Side-chain choices in a minibinder against the benzoate 1,2-dioxygenase beta subunit

The target is the beta subunit of bacterial benzoate 1,2-dioxygenase. Its binding site centres on a beta strand, flanked by loops and by an arginine-bearing helix.

Target sequence: MTTTEPATGLDLRTVEQFLYREARYADEHRYEDWEALWTPDALYWVPANDDDADRMTQMSIIHDNRNRIATRIRQYRTGRRHSQVPASRLRRVVSNVEILGTVPGTGDTEVGANFVLVESRERGTQLWAGRYTYRLRVVDGELAMSYKKVALVDNARAIATLAFLV

Starting minibinder, 69 residues: YLVVIEIFNEVDDDGRNFLRGIVRIYRLDDLEHPILEQEFYFYLPGRFSDKVLNDFIKQLIDYANRVIQ

All structures and outcomes described here are model predictions, and none comes from an experiment.

In the starting design, the binder's third strand lies along the target strand, with backbone hydrogen bonding between binder Y41 and target S60. Binder F40 sits against target A48, M59 and I61, and the binder's helix also covers M59. In a binder loop, D13 and D14 hydrogen-bond to target N67 and N65, respectively. Every mutation is in the binder. Each variant is built on, and compared with, the best design so far, called the reference.

1. P45K is predicted to be neutral. The loop proline only grazes target M56, and the lysine finds no lasting partner. Binder F42 also loses its contact with target M59, at no evident net cost. The starting design remains the reference.

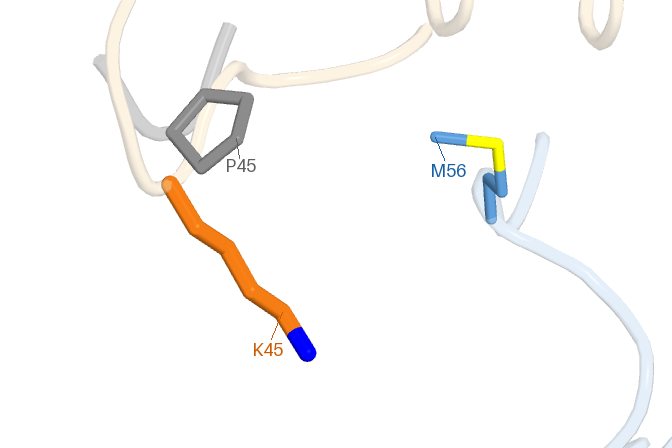
P45K near target M56, with the old side chain in gray, the new one in orange and the target in blue. Each close-up shows one of several predicted models, with close polar atoms joined by dashes; the text goes by what most predictions agree on, which may be fewer bonds.

2. R16L leaves predicted affinity about the same. This arginine on the second strand just brushes target H63, while leucine makes no steady contact. The position seems too peripheral for its charge to matter much, and the mutation is not kept.

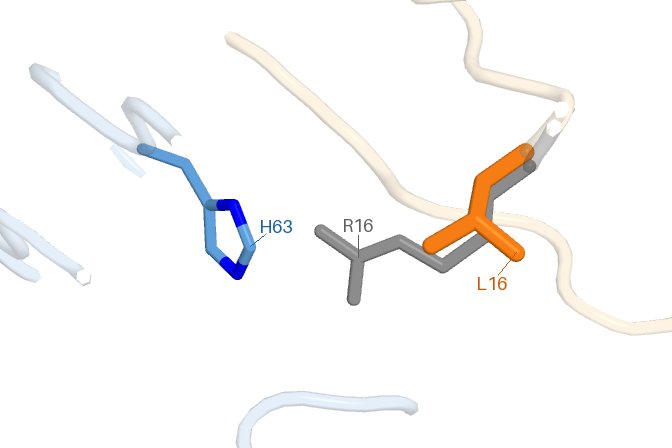
R16L beside target H63.

3. With I35V/Q59R, predicted affinity falls. Neither side chain at binder position 35 engages the target steadily. On the helix, arginine preserves the packing of Q59 against target M59 but not its hydrogen bond to target N49, and neighbouring binder L60 loses touch with M59. The contacts point toward Q59R, although the pair does not isolate it. Both mutations are dropped.

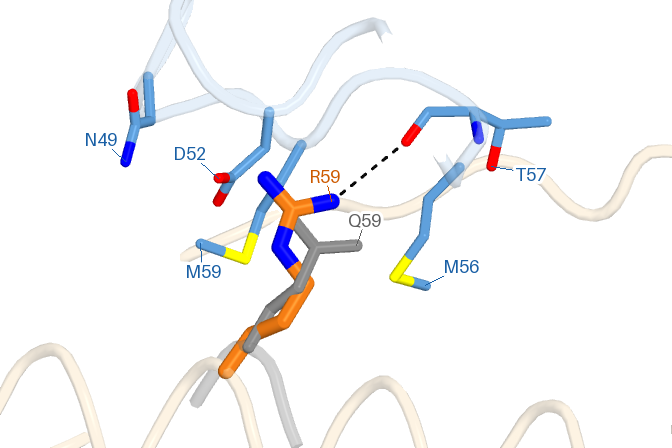
Q59R among target N49, D52, M56, T57 and M59.

4. Y41R is a poorer predicted binder. The backbone bond to target S60 survives, but where tyrosine lies against target I61, I62 and R68, arginine keeps only R68 and brings a like charge close to it. Lost aromatic packing and electrostatic repulsion are both plausible causes. The reference keeps its tyrosine.

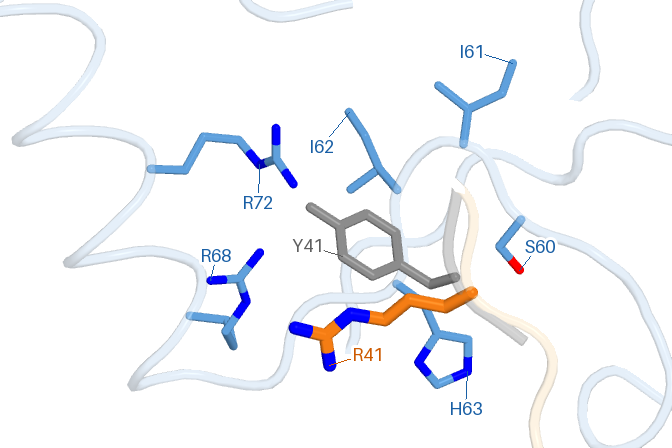
Y41R with target S60, I61, I62, H63, R68 and R72.

5. F40A/D55P ranks far lower. The variant cannot be placed reliably on the target, so its new contacts are unknown. Alanine removes the ring that rests on target A48, M59 and I61. Binder D55 has no steady target partner, but proline lacks a backbone amide hydrogen and could disrupt the helix. Either change might be responsible, and neither is retained.

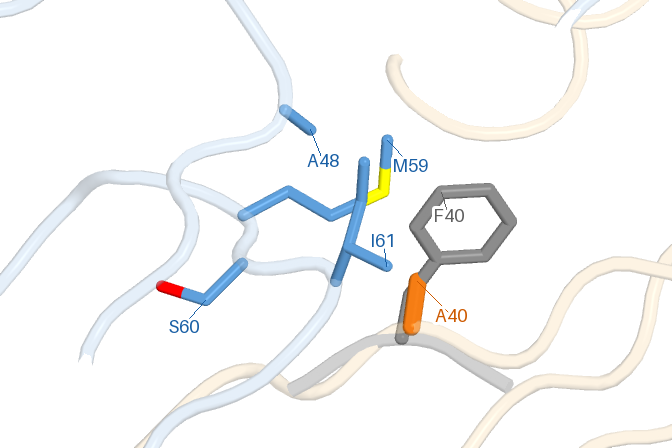
F40A with target A48, M59, S60 and I61.

6. Y43Q is predicted to bind worse. Tyrosine packs against target H63, whereas glutamine only skims that histidine and target Q58. A broad, rigid ring probably covers the histidine better than a flexible amide can, and Y43 stays in the binder.

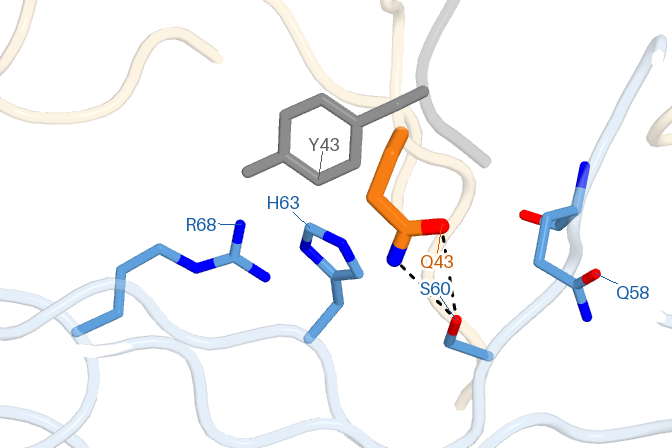
Y43Q near target Q58, S60, H63 and R68.

7. With E37D, predicted affinity rises sharply. Both glutamate and aspartate make a backbone hydrogen bond to target T161, and the mutation keeps the charge while shortening the side chain by one methylene. Elsewhere, binder Y63 gains packing on target A48, and binder Q59 loses its bond to target N49. The shorter acid may fit better beside the target's loops, but these small contact changes do not explain so large an effect. This variant becomes the reference.

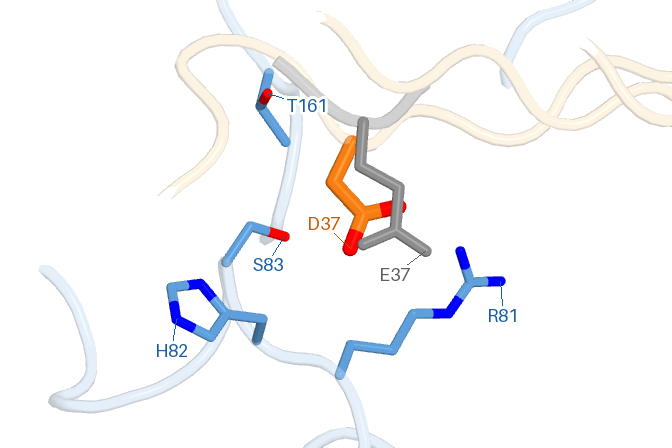
E37D with target R81, H82, S83 and T161.

8. E39K/F40V is predicted to be strongly deleterious. In the reference, binder E39 forms a salt bridge with target R81; lysine gives that up and only grazes target S60 and I61. Valine still reaches target M59 but loses the phenylalanine's contacts with A48 and I61. Hydrogen bonds from binder D37 to target T161 and from binder Q38 to the target L162 backbone also disappear. Charge reversal and lost bulk are confounded here, and the reference stands.

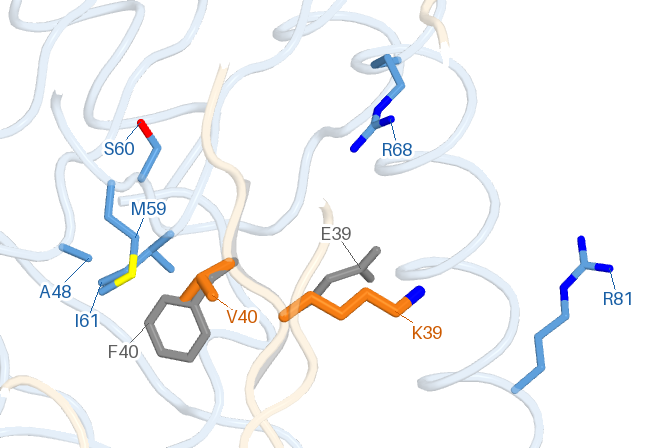
E39K and F40V with target A48, M59, S60, I61, R68 and R81.

9. R16L/E39K is a much poorer predicted binder. Leucine gives up a marginal contact with target H63, lysine again removes the salt bridge to target R81, and binder Q38 again loses its bond to target L162. Since R16L alone is neutral in the starting design, E39K is the likely cause, even with binder F40 intact. A positive charge appears poorly suited to the neighbourhood of the target's arginines. The pair is set aside.

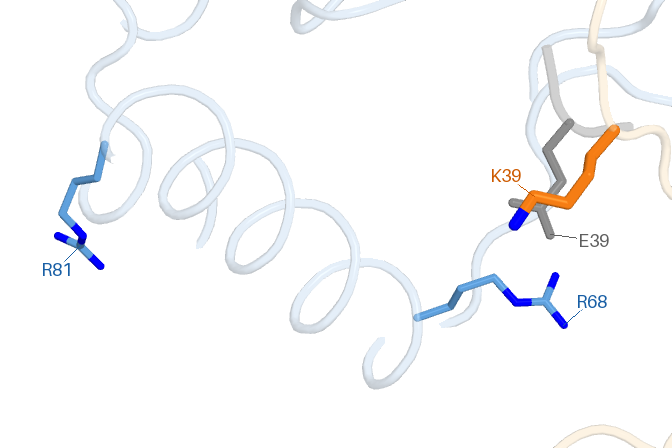
E39K near target R68 and R81.

10. I35M/L60M ranks about level with the reference. Each methionine does what its predecessor does: binder position 35 lightly touches target T161, and position 60 rests on target M59. Several contacts shift elsewhere without a net effect. Both positions seem to accept another nonpolar side chain of similar size, but neither mutation is carried forward.

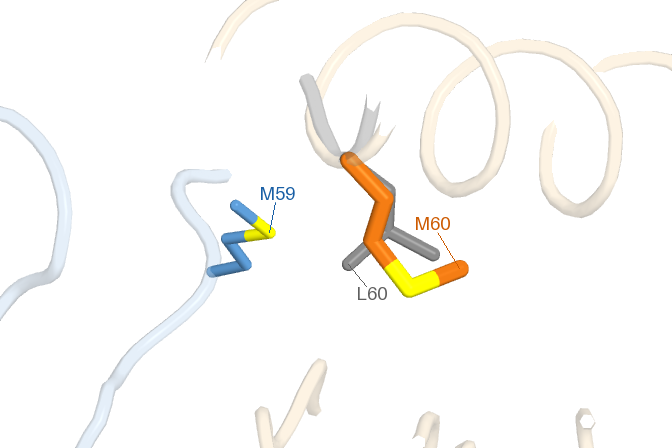
L60M beside target M59.

11. For E32T, predicted affinity is essentially unchanged. Neither glutamate nor threonine holds a target contact from this binder loop. The hydrogen bond between binder Q59 and target N49 returns, as it also does in variants 8, 9 and 10, so that bond alone is a poor guide to rank. The reference is unaltered.

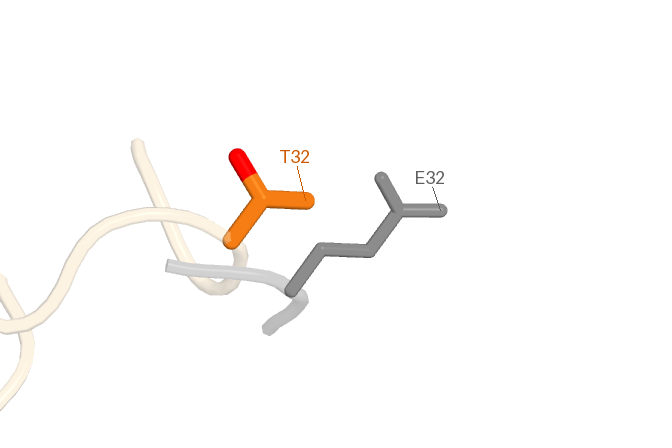
E32T, with no target residue close enough to be drawn.

12. F40S is predicted to bind far worse. Serine retains contact with target M59 but not with A48 or I61. Binder Y63 also comes away from target A48, and binder P45 from target M56; new packing of binder L36 on target A160 does not compensate. This single mutation isolates position 40 and agrees with the alanine and valine variants: the patch appears to need a large hydrophobic side chain to span it. Phenylalanine stays.

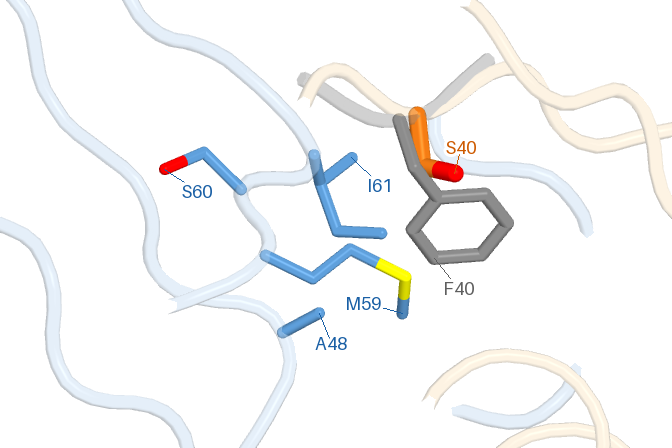
F40S with target A48, M59, S60 and I61.

13. D13S/Y41F is a better predicted binder. Serine keeps the aspartate's hydrogen bond to target N67, packs against that residue and adds a bond to target N65. Phenylalanine preserves the backbone pairing with target S60 and contacts target I61, I62 and R68, where the current reference's tyrosine packs only on I61. A compact polar loop residue and a ring without a hydroxyl may each help, but the credit cannot be divided. The salt bridge from binder E39 to target R81 is lost, which suggests that the E39K penalty involves more than losing this bridge. Both mutations join E37D in the reference.

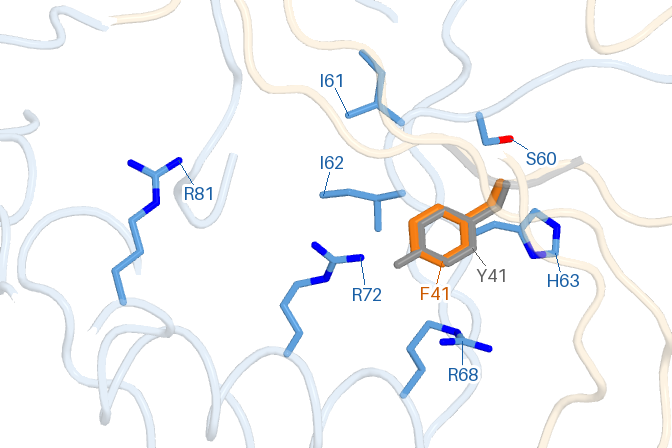
Y41F with target S60, I61, I62, H63, R68, R72 and R81.

14. L44F is predicted to be beneficial. Neither leucine nor phenylalanine at this third-strand position makes a steady target contact, so the contacts offer no explanation. The larger ring might help support the binder's own strand, though that is conjecture. L44F is carried forward.

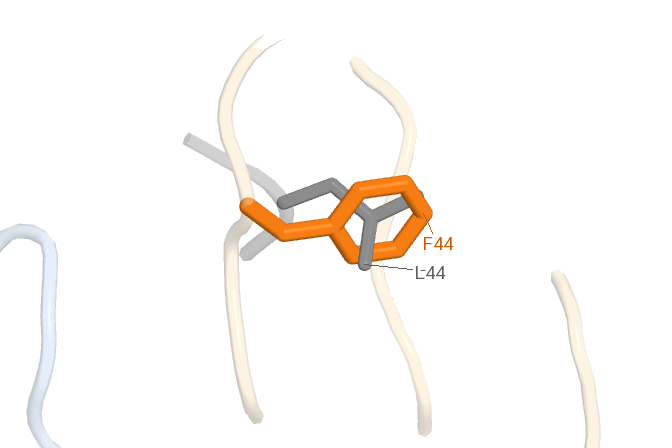
L44F, with no target residue near enough to be shown.

15. With D14H/F56M, predicted affinity falls steeply. Histidine loses the aspartate's hydrogen bond to target N65. On the helix, methionine gives up the phenylalanine's packing on target M59 and only brushes target T57. Other contacts rearrange, with binder F40 leaving target I61 and binder F42 leaving target Q58. A polar anchor and a hydrophobic cluster are disturbed together, so either could account for the drop. Neither mutation is kept.

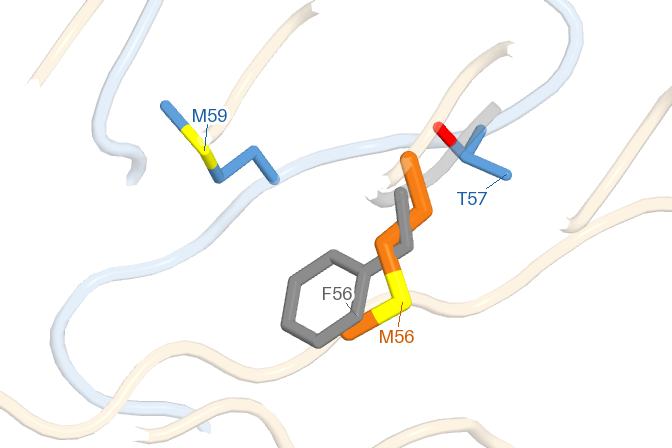
F56M near target T57 and M59.

16. S13L ranks lower. Leucine still lies against target N67, but its side chain cannot reproduce the serine's hydrogen bond to target N65. Farther away, binder Y43 loses a hydrogen bond to target R68, while binder D37 gains a salt bridge and a backbone bond to target R81. The target's asparagines seem to suit a small polar neighbour better than a bulky nonpolar one, and serine is retained.

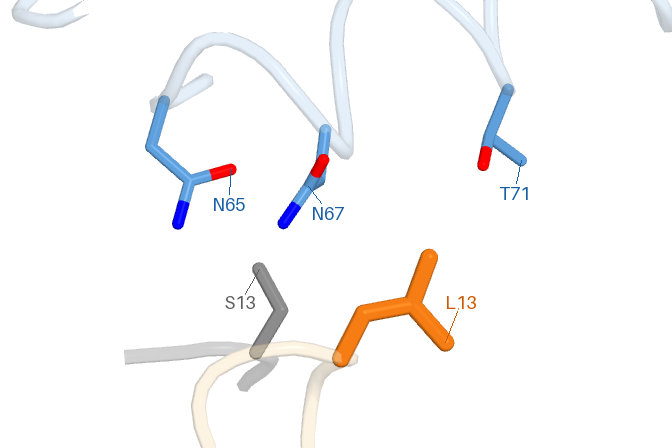
S13L with target N65, N67 and T71.

17. L36T/V67F is predicted to be deleterious. Both original residues touch the target only lightly in the reference, and both replacements gain contacts: threonine hydrogen-bonds to target T161, and phenylalanine rests on target A158. However, binder Q38 loses its packing on target I61, binder Y63 its packing on target M59, and binder Y43 its bond to target R68. That arginine gains a salt bridge with binder E10 but also sits near the like charge of binder R20. Local gains may come at the expense of the wider fit, and the reference does not change.

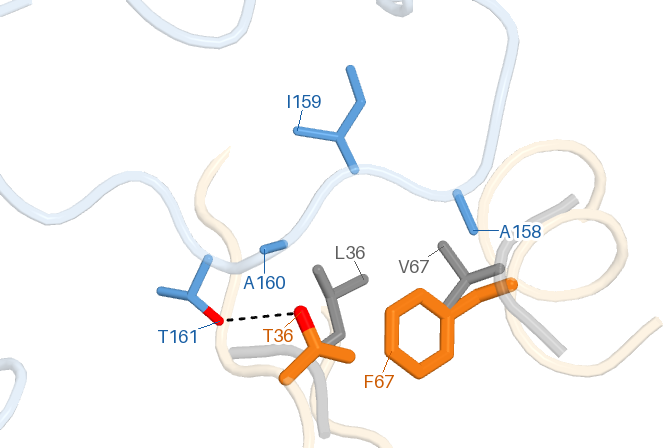
L36T and V67F with target A158, I159, A160 and T161.

The best design overall is variant 14, which carries D13S/E37D/Y41F/L44F. It is predicted to bind far better than the starting design, and its interface is modelled with confidence.

Final sequence: YLVVIEIFNEVDSDGRNFLRGIVRIYRLDDLEHPILDQEFFFYFPGRFSDKVLNDFIKQLIDYANRVIQ

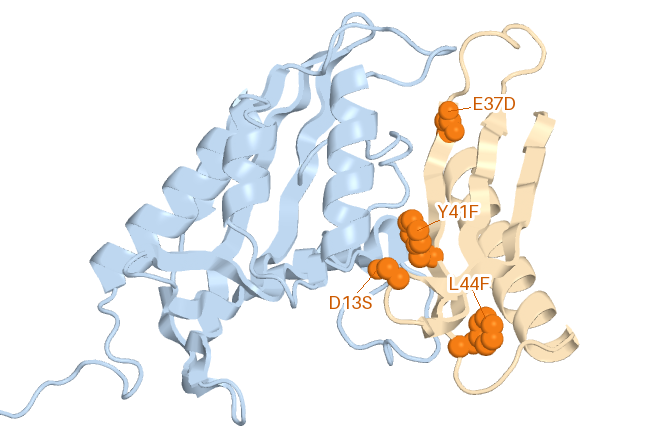
The final complex, with the target in pale blue, the binder in pale orange and the side chains that differ from the start as orange spheres.

For this target, the predictions favor a binder strand that pairs with the backbone of target S60 and presents a run of aromatic side chains. Binder F40, spanning target A48, M59 and I61, has the clearest support. Rings are also preferred at binder position 41, against target I61 and R68, and at position 43, against target H63. Binder F42 and the helix residues F56, Q59, L60 and Y63 complete the cover over target M59, with methionine tolerated in place of L60.

Around this core, the favored binder has aspartate rather than glutamate at 37 and phenylalanine rather than leucine at 44, preferences that the contacts leave unexplained. Small polar residues at binder positions 13 and 14 appear to suit target N65 and N67, although the evidence for D14, like that for F56, comes from a double mutation. The predictions argue against shrinking binder position 40, placing positive charge at 39 or 41 near the target's arginines, and putting a bulky hydrophobic residue at 13.